The target was a HEAT repeat domain-containing protein from Oscillatoriophycideae.

Target sequence: MTIITLEDIAQYRSQLSDLTEAKSALEAIADCEGDLEDAAISLAIQVGQQPDTSDYLDGLAKRCRVALCQDVFKEDLQNNQIAAAVKYLIQGKICPSILATPVVIYAVKQGVNKFCEPLNYQVKSNDN

Starting minibinder sequence: NMILTEDQIIDKAKKFSEILMEDYGDEVKNNPKDEGFHFFTFKIFARERGIPEKYSEEIFKLAVKYVKEQ

Computed backbone of the complex, before any changes:
């Protein structure tokens, strides 16, 4: 369960003010009292998907992991700036466009380094 | 452009197969409909790691093979 605050929602609305899909997603998140998982399920049903598990958002975020963990987005995401990553997911059609906002927020709230860690298993920073 | 040896191709395919299993699990084994999306994802992964694009299809196909053998 990942709950974001009213302050978080206001901040993200400011960042995403020119993206219709993001505005709709943030409205759904607010309607679910900040619950990202419930909002993602509601949005998925709205666009004709059939979310069939309580971990639907986690699964969708995993599908986006390689895209979101690109070096170009990491600094922004670590600083809670999500617009570039959201636009990338939408423009690339990597996930349903209305779900891009909750996916990116979910990744940020998991912790960017933690969320991206499975992609770093080949890093040889110490002796092997 | 970097030239990869066969051992390097195999090593990269094994590592990508682990990512496929972690993120997609049985979907990769049982649902070939998403192969295009997985190849797109692999190309992002490869670019970020400096793998020359000319090896992309070979490494990806081998990674999918390894997933299906598990």
């Amino acid at each position: 369960m990942t709950i974001i605050t009213l302050e978080d929602i206001a901040q993200y609305r400011s960042q995403l003010s020119d993206l219709t899909e993001a505005k709709s997603a943030l409205e759904a998140i607010a309607d679910c009292e900040g619950d990202l998982e419930d909002a993602a399920i509601s949005l998925a049903i709205q666009v004709g998907q059939q979310p069939d598990t309580s971990d639907y958002l986690d699964g969708l975020a995993k599908r986006c992991r390689v895209a979101l963990c690109q070096d170009v987005f990491k600094e922004d995401l670590q600083n809670n700036q999500i617009a570039a990553a959201v636009k990338y997911l939408i423009q690339g059609k990597i996930c349903p466009s209305i779900l891009a906002t909750p996916v990116v927020i979910y990744a940020v709230k998991q912790g960017v380094n933690k969320f991206c860690e499975p992609l770093n298993y080949q890093v040889k920073s110490n002796d092997n | 452009n970097m030239i990869l040896t066969e051992d390097q191709i195999i090593d990269k395919a094994k590592k990508f197969s682990e990512i496929l299993m972690e993120d997609y699990g049985d979907e990769v084994k049982n649902n070939p409909k998403d192969e295009g999306f997985h190849f797109f994802t692999f190309k992002i992964f490869a670019r970020e790691r400096g793998i020359p694009e000319k090896y992309s299809e070979e490494i990806f196909k081998l990674a999918v093979k390894y997933v299906k053998e598990q």

All structures and outcomes here were predicted by computation, and none was measured experimentally.

## Trial 1: Tyr24→Phe

Tyr24, in the binder's first helix, lay against target Arg63 and hydrogen-bonded to its backbone. When Tyr24→Phe was put into the starting design, predicted affinity rose sharply, and the variant became the template for further mutations.

Phe24 rested against target Lys62 and Arg63. The hydrogen bond was gone, as was the salt bridge from binder Glu27 to target Arg63. The carbon stems of these basic side chains probably suited a plain ring, and burying the hydroxyl may have cost more than its bond returned.

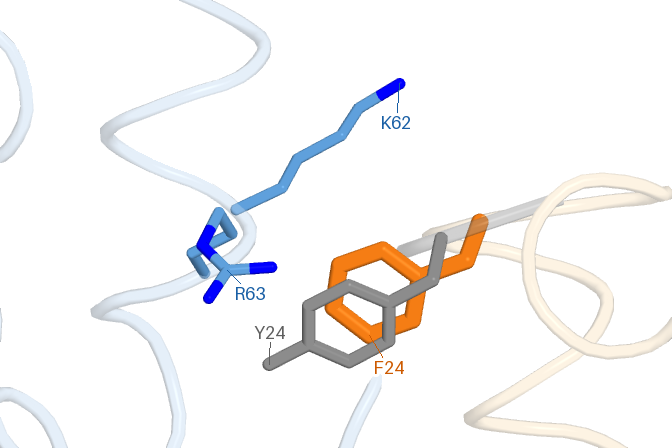
Tyr24→Phe, with the old side chain in gray, the new one in orange, and target Lys62 and Arg63 in blue. Here and below, any dashes link polar atoms that lie close in one sampled model; only those that persist from model to model count as bonds in the text.

## Trial 2: Phe37→Asp

Phe37, in the binder's third helix, sat against target Arg63 and Ile94. The predicted effect of Phe37→Asp was much weaker binding, so the template was kept.

Asp37 made no lasting contact, and the binder shifted on the target. Binder Glu27 replaced Asp34 as the salt-bridge partner of target Arg63. A short, charged side chain probably could not cover the nonpolar surface that the ring had buried, even with an arginine nearby.

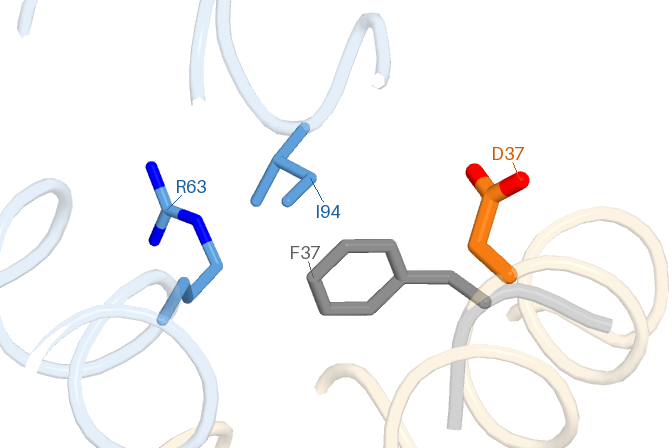
Phe37→Asp beside target Arg63 and Ile94.

## Trial 3: Arg49→Asp

Arg49, in the binder's third helix, donated a hydrogen bond to the backbone of Leu119 in a target loop. Predicted affinity for Arg49→Asp was classed as compromised, and the mutation was dropped.

Asp49 only grazed target Val123, and the binder moved. Aspartate lacks both the reach and the donor groups of arginine, so losing the link to the loop was a likely cause.

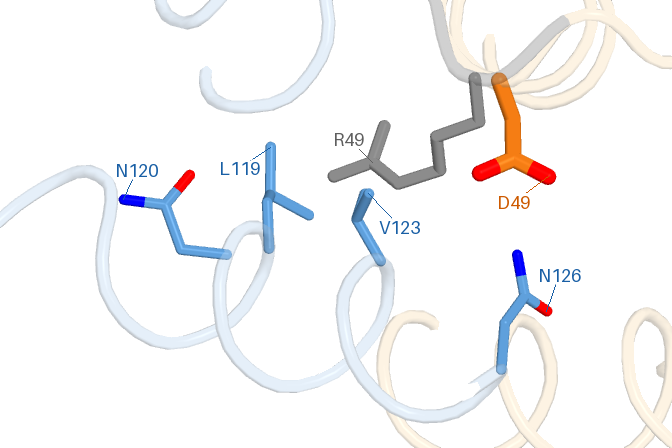
Arg49→Asp with target Leu119, Asn120, Val123 and Asn126.

## Trial 4: Thr41→Ile

Thr41, also in the binder's third helix, touched target Val66. With Thr41→Ile engineered in, the binder was predicted to be a far tighter partner. This variant became the template, carrying Phe24 with it.

Ile41 met the same valine. Both side chains branch at the beta carbon, but isoleucine is larger and has no hydroxyl, which probably made a better hydrophobic match. Binder Glu22 and Glu27 also gained salt bridges to target Lys62 and Arg63, respectively, while binder Asp34 lost its bridge.

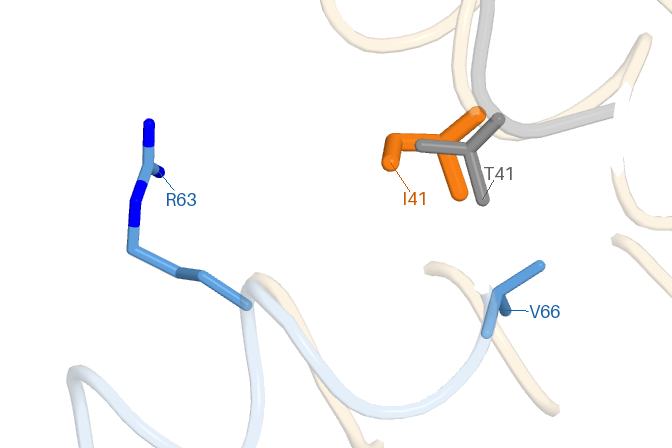
Thr41→Ile beside target Arg63 and Val66.

## Trial 5: Phe37→Glu

In the new template, binder Phe37 still lay against target Arg63 and Ile94. Benchmarked against that template, the Phe37→Glu variant ranked far lower for predicted binding and was set aside.

Glu37 found no stable partner on the target. It fared like aspartate despite its extra carbon, suggesting that the trouble lay in trading a hydrophobic ring for an acid.

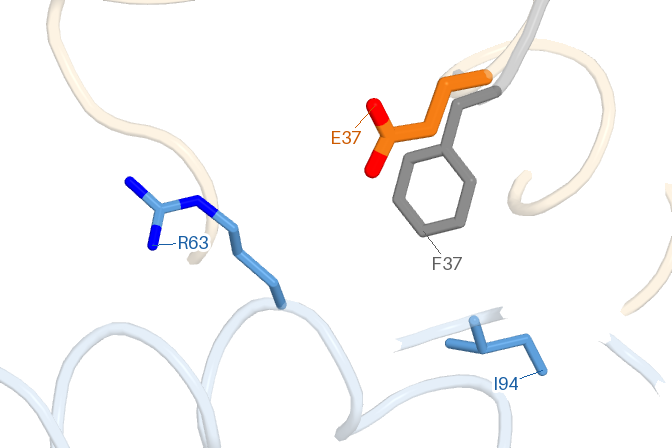
Phe37→Glu beside target Arg63 and Ile94.

## Trial 6: Phe37→Ile

The same binder ring, in contact with target Arg63 and Ile94, was next exchanged for an aliphatic side chain. When Phe37→Ile was introduced, computed affinity fell, and Phe37 stayed.

Ile37 only brushed target Arg63 and Lys93, while binder Ile41 picked up a contact with target Ile94. The loss was smaller than with either acid. Hydrophobic character therefore seemed to help, but the position apparently also needed the reach or flat face of the ring.

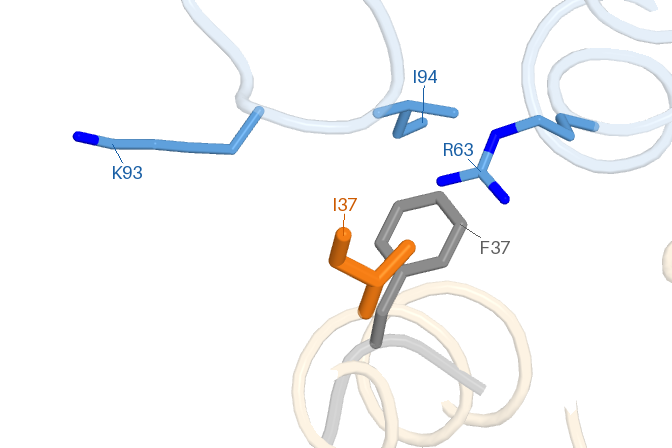
Phe37→Ile with target Arg63, Lys93 and Ile94.

## Trial 7: Lys12→Val

Lys12, in the binder's first helix, had no consistent contact with the target. The predicted effect of Lys12→Val was stronger binding, and Val12 joined Phe24 and Ile41 in the template.

Val12 settled against target Tyr121 and hydrogen-bonded to it through its own backbone. Binder Asp11 gained a hydrogen bond to the same tyrosine, and binder Gln8 reached target Val123 and the backbone of Lys124. A compact nonpolar side chain may have let this target loop lie closer along the helix.

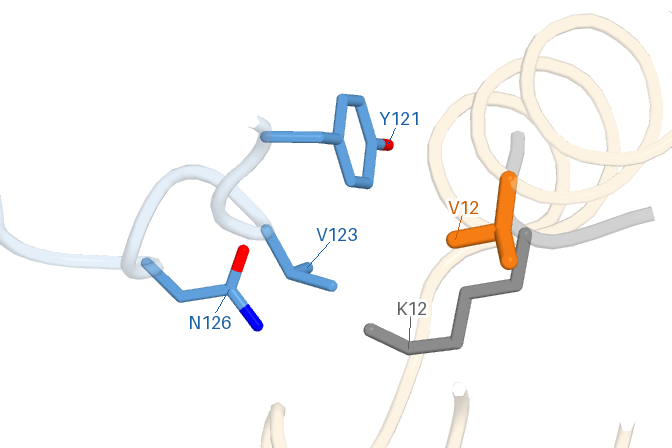
Lys12→Val with target Tyr121, Val123 and Asn126.

## Trial 8: Asp11→Glu

Asp11, in the binder's first helix, touched target Tyr121 and hydrogen-bonded to it. Predicted affinity for Asp11→Glu was classed as essentially unaltered, so the template stood.

Glu11 kept both interactions. Binder Phe45 gained contact with the tyrosine, while binder Val12 lost its backbone hydrogen bond to it. Either length of acid seemed able to serve here.

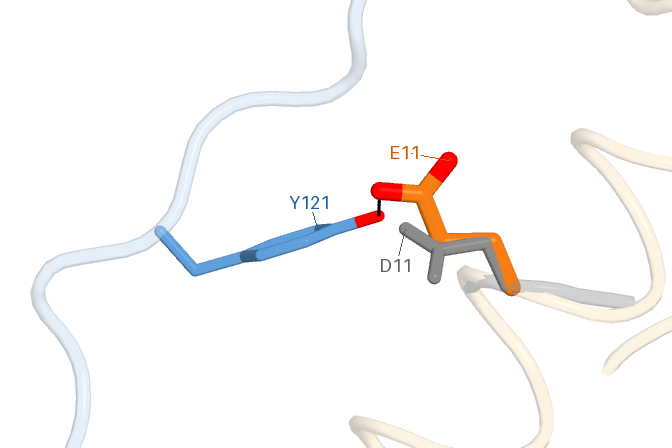
Asp11→Glu beside target Tyr121.

## Trial 9: Ile44→Leu

Ile44, in the binder's third helix, nestled against target Val66, Ala67 and Gln70. With Ile44→Leu built in, the binder was modelled as about an equally tight partner, and Ile44 was retained.

Leu44 kept only the contact with target Ala67. A hydrophobic side chain of the same size apparently covered this patch well enough, despite its different branching.

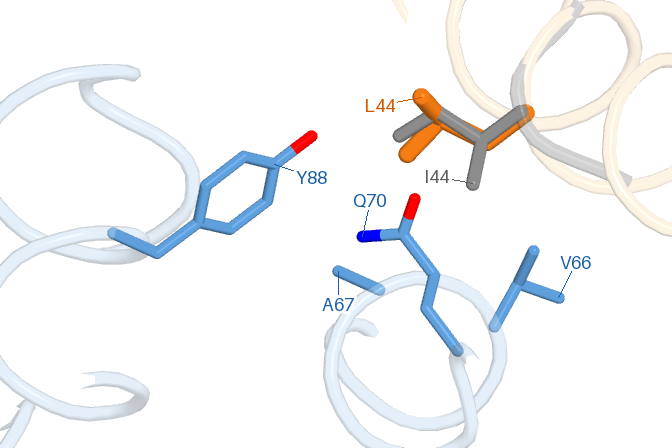
Ile44→Leu with target Val66, Ala67, Gln70 and Tyr88.

## Trial 10: Ile44→Ser

Binder Ile44, which covered target Val66, Ala67 and Gln70, was then made small and polar. Compared with the template, the Ile44→Ser variant ranked lower for predicted binding and was not kept.

Ser44 made only glancing contact with target Val66 and Tyr88, and binder Arg47 lost its hydrogen bond to target Gln70. Serine probably lacked the nonpolar bulk that isoleucine and leucine both supplied.

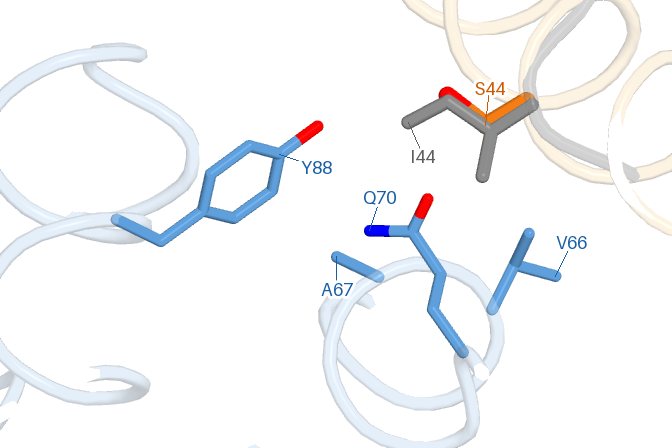
Ile44→Ser with target Val66, Ala67, Gln70 and Tyr88.

## Trial 11: Gln8→Arg

Gln8, early in the binder's first helix, lay against target Val123 and hydrogen-bonded to the backbone of target Lys124. When Gln8→Arg was put in, predicted affinity held about level, and the template was unchanged.

Arg8 preserved the backbone bond and leaned on target Lys124 in place of Val123. Both side chains are flexible hydrogen-bond donors, which may explain why they were interchangeable.

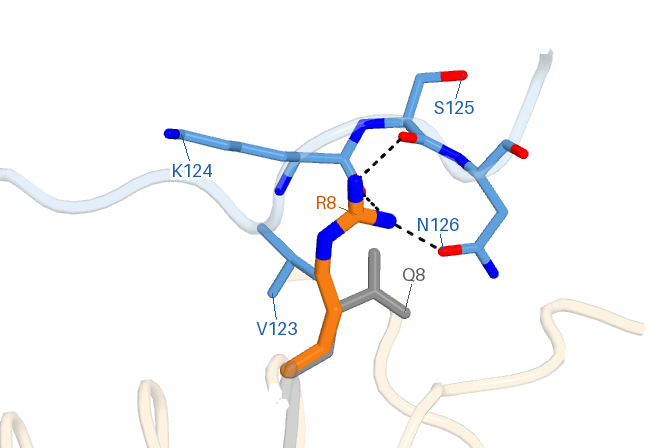
Gln8→Arg with target Val123, Lys124, Ser125 and Asn126.

## Trial 12: Glu27→Ser

Glu27, in the binder's second helix, formed a salt bridge with target Arg63. The computed effect of Glu27→Ser was that binding became neither clearly stronger nor weaker, so Glu27 stayed.

Ser27 did not engage the target. The bridge had come and gone in earlier variants and probably contributed little, as is common for ion pairs that compete with water.

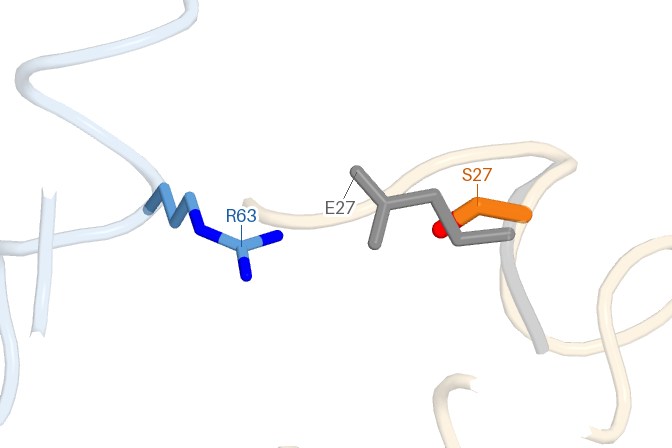
Glu27→Ser beside target Arg63.

## Trial 13: Asp23→Gln

Asp23, in the binder's first helix, touched target Lys62 and Arg65 and formed a salt bridge with the latter. Modelled affinity for Asp23→Gln was classed as compromised, and the template was kept.

Gln23 lay against target Lys62 and hydrogen-bonded to its backbone, while binder Glu22 took up a bridge to target Arg65. These replacements apparently did not make up for a negative charge at position 23 itself.

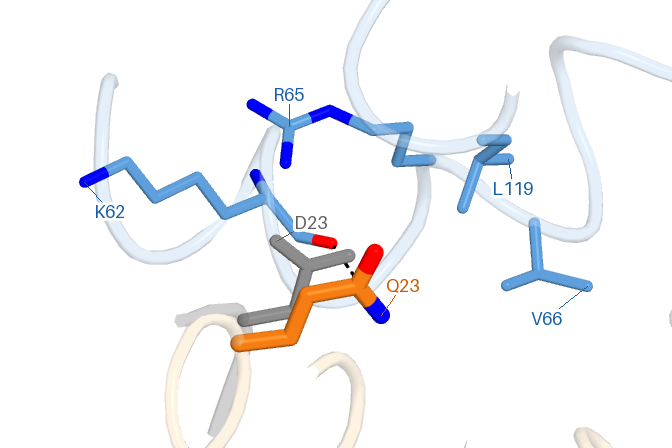
Asp23→Gln with target Lys62, Arg65, Val66 and Leu119.

## Trial 14: Met2→Phe

Met2, in the binder's N-terminal loop, just skimmed target Val123. With Met2→Phe engineered in, the binder was predicted to be an essentially unchanged partner, and the mutation was not carried forward.

Phe2 formed no persistent contact. The position probably lay too far toward the edge of the interface for a ring to matter.

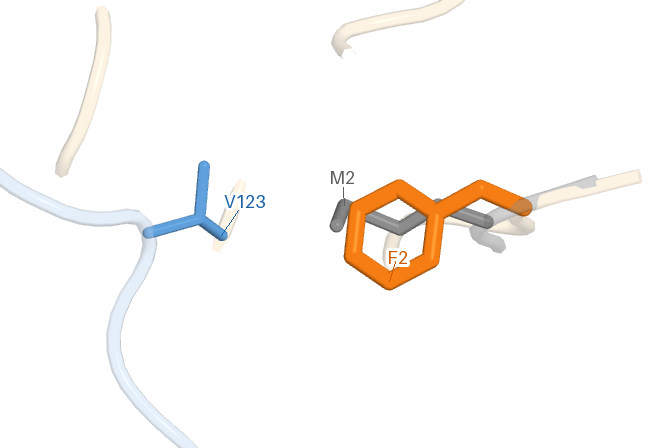
Met2→Phe beside target Val123.

## Trial 15: Phe45→Arg

Phe45, in the binder's third helix, made only light contact with target Val66 and Tyr121. Benchmarked against the template, the Phe45→Arg variant ranked far lower for predicted binding and was discarded.

The variant could not be placed reliably on the target, so its contacts offered no explanation. The ring may have supported the binder's own core beside the interface, where a charge would be hard to accommodate.

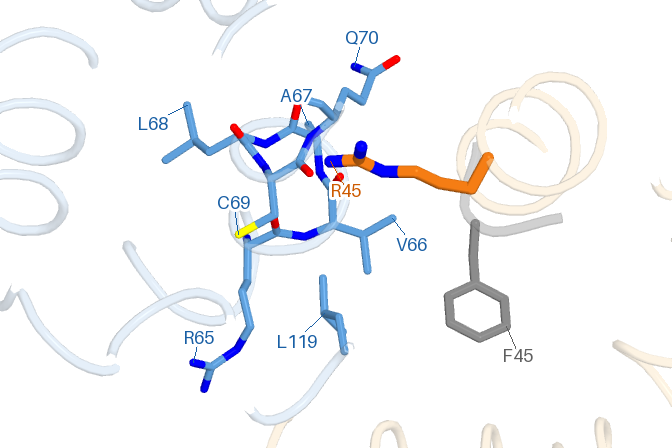
Phe45→Arg, with the variant laid onto the template's pose, near target residues including Val66, Gln70 and Leu119.

## Trial 16: Ile44→Lys

Binder Ile44, seated against target Val66, Ala67 and Gln70, was replaced with a long, charged residue. When Ile44→Lys was introduced, predicted affinity fell, and Ile44 remained.

Lys44 hydrogen-bonded to target Tyr88 but gave up the original contacts, and binder Arg47 lost its bond to target Gln70. As with serine, a polar side chain seemed a poor substitute for hydrophobic cover.

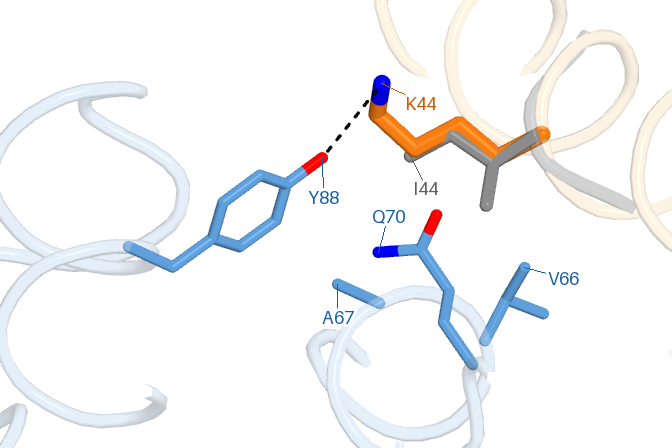
Ile44→Lys with target Val66, Ala67, Gln70 and Tyr88.

## Trial 17: Ile3→Leu

Ile3, in the binder's N-terminal loop, had a marginal contact with target Asn126. Ile3→Leu was predicted to leave binding about as it was, and the template stood.

Leu3 had no regular contact with the target. A conservative exchange so far out probably had little to disturb.

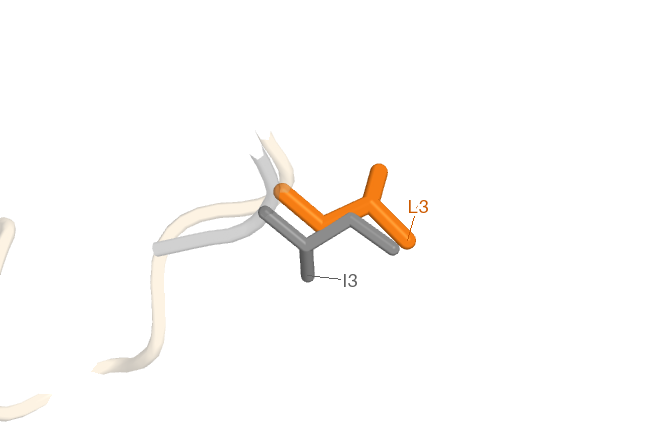
Ile3→Leu, with no target residue close enough to be drawn.

## The final template

The best design overall carried Tyr24→Phe, Thr41→Ile and Lys12→Val. It ranked far above the start for predicted binding, and its interface was modelled with confidence.

Final sequence: NMILTEDQIIDVAKKFSEILMEDFGDEVKNNPKDEGFHFFIFKIFARERGIPEKYSEEIFKLAVKYVKEQ

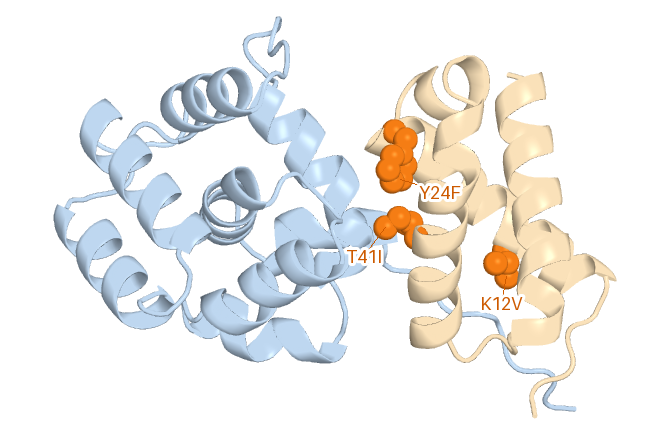
The final complex, with the target in pale blue, the binder in pale orange, and side chains that differ from the start as orange spheres.

## What the predictions favored

The predictions favored a hydrophobic binder face over target Arg63, Val66, Ala67 and Ile94. On the binder, that meant phenylalanine over tyrosine at 24, phenylalanine at 37, isoleucine over threonine at 41, and isoleucine or leucine at 44. They also favored keeping Phe45, despite its faint contacts.

Along the target loop around Tyr121, they favored valine over lysine at binder position 12, and binder Arg49 as a donor to the loop's backbone. Either acid served at binder position 11, and glutamine or arginine at 8. Among the binder's salt bridges, the one from Asp23 to target Arg65 appeared worth keeping, whereas that from Glu27 was dispensable. The mutations at binder positions 2 and 3 made little difference.

The binder changes to avoid, by these predictions, were above all an acid at 37 or arginine at 45, followed by isoleucine at 37, serine or lysine at 44, glutamine at 23 and aspartate at 49.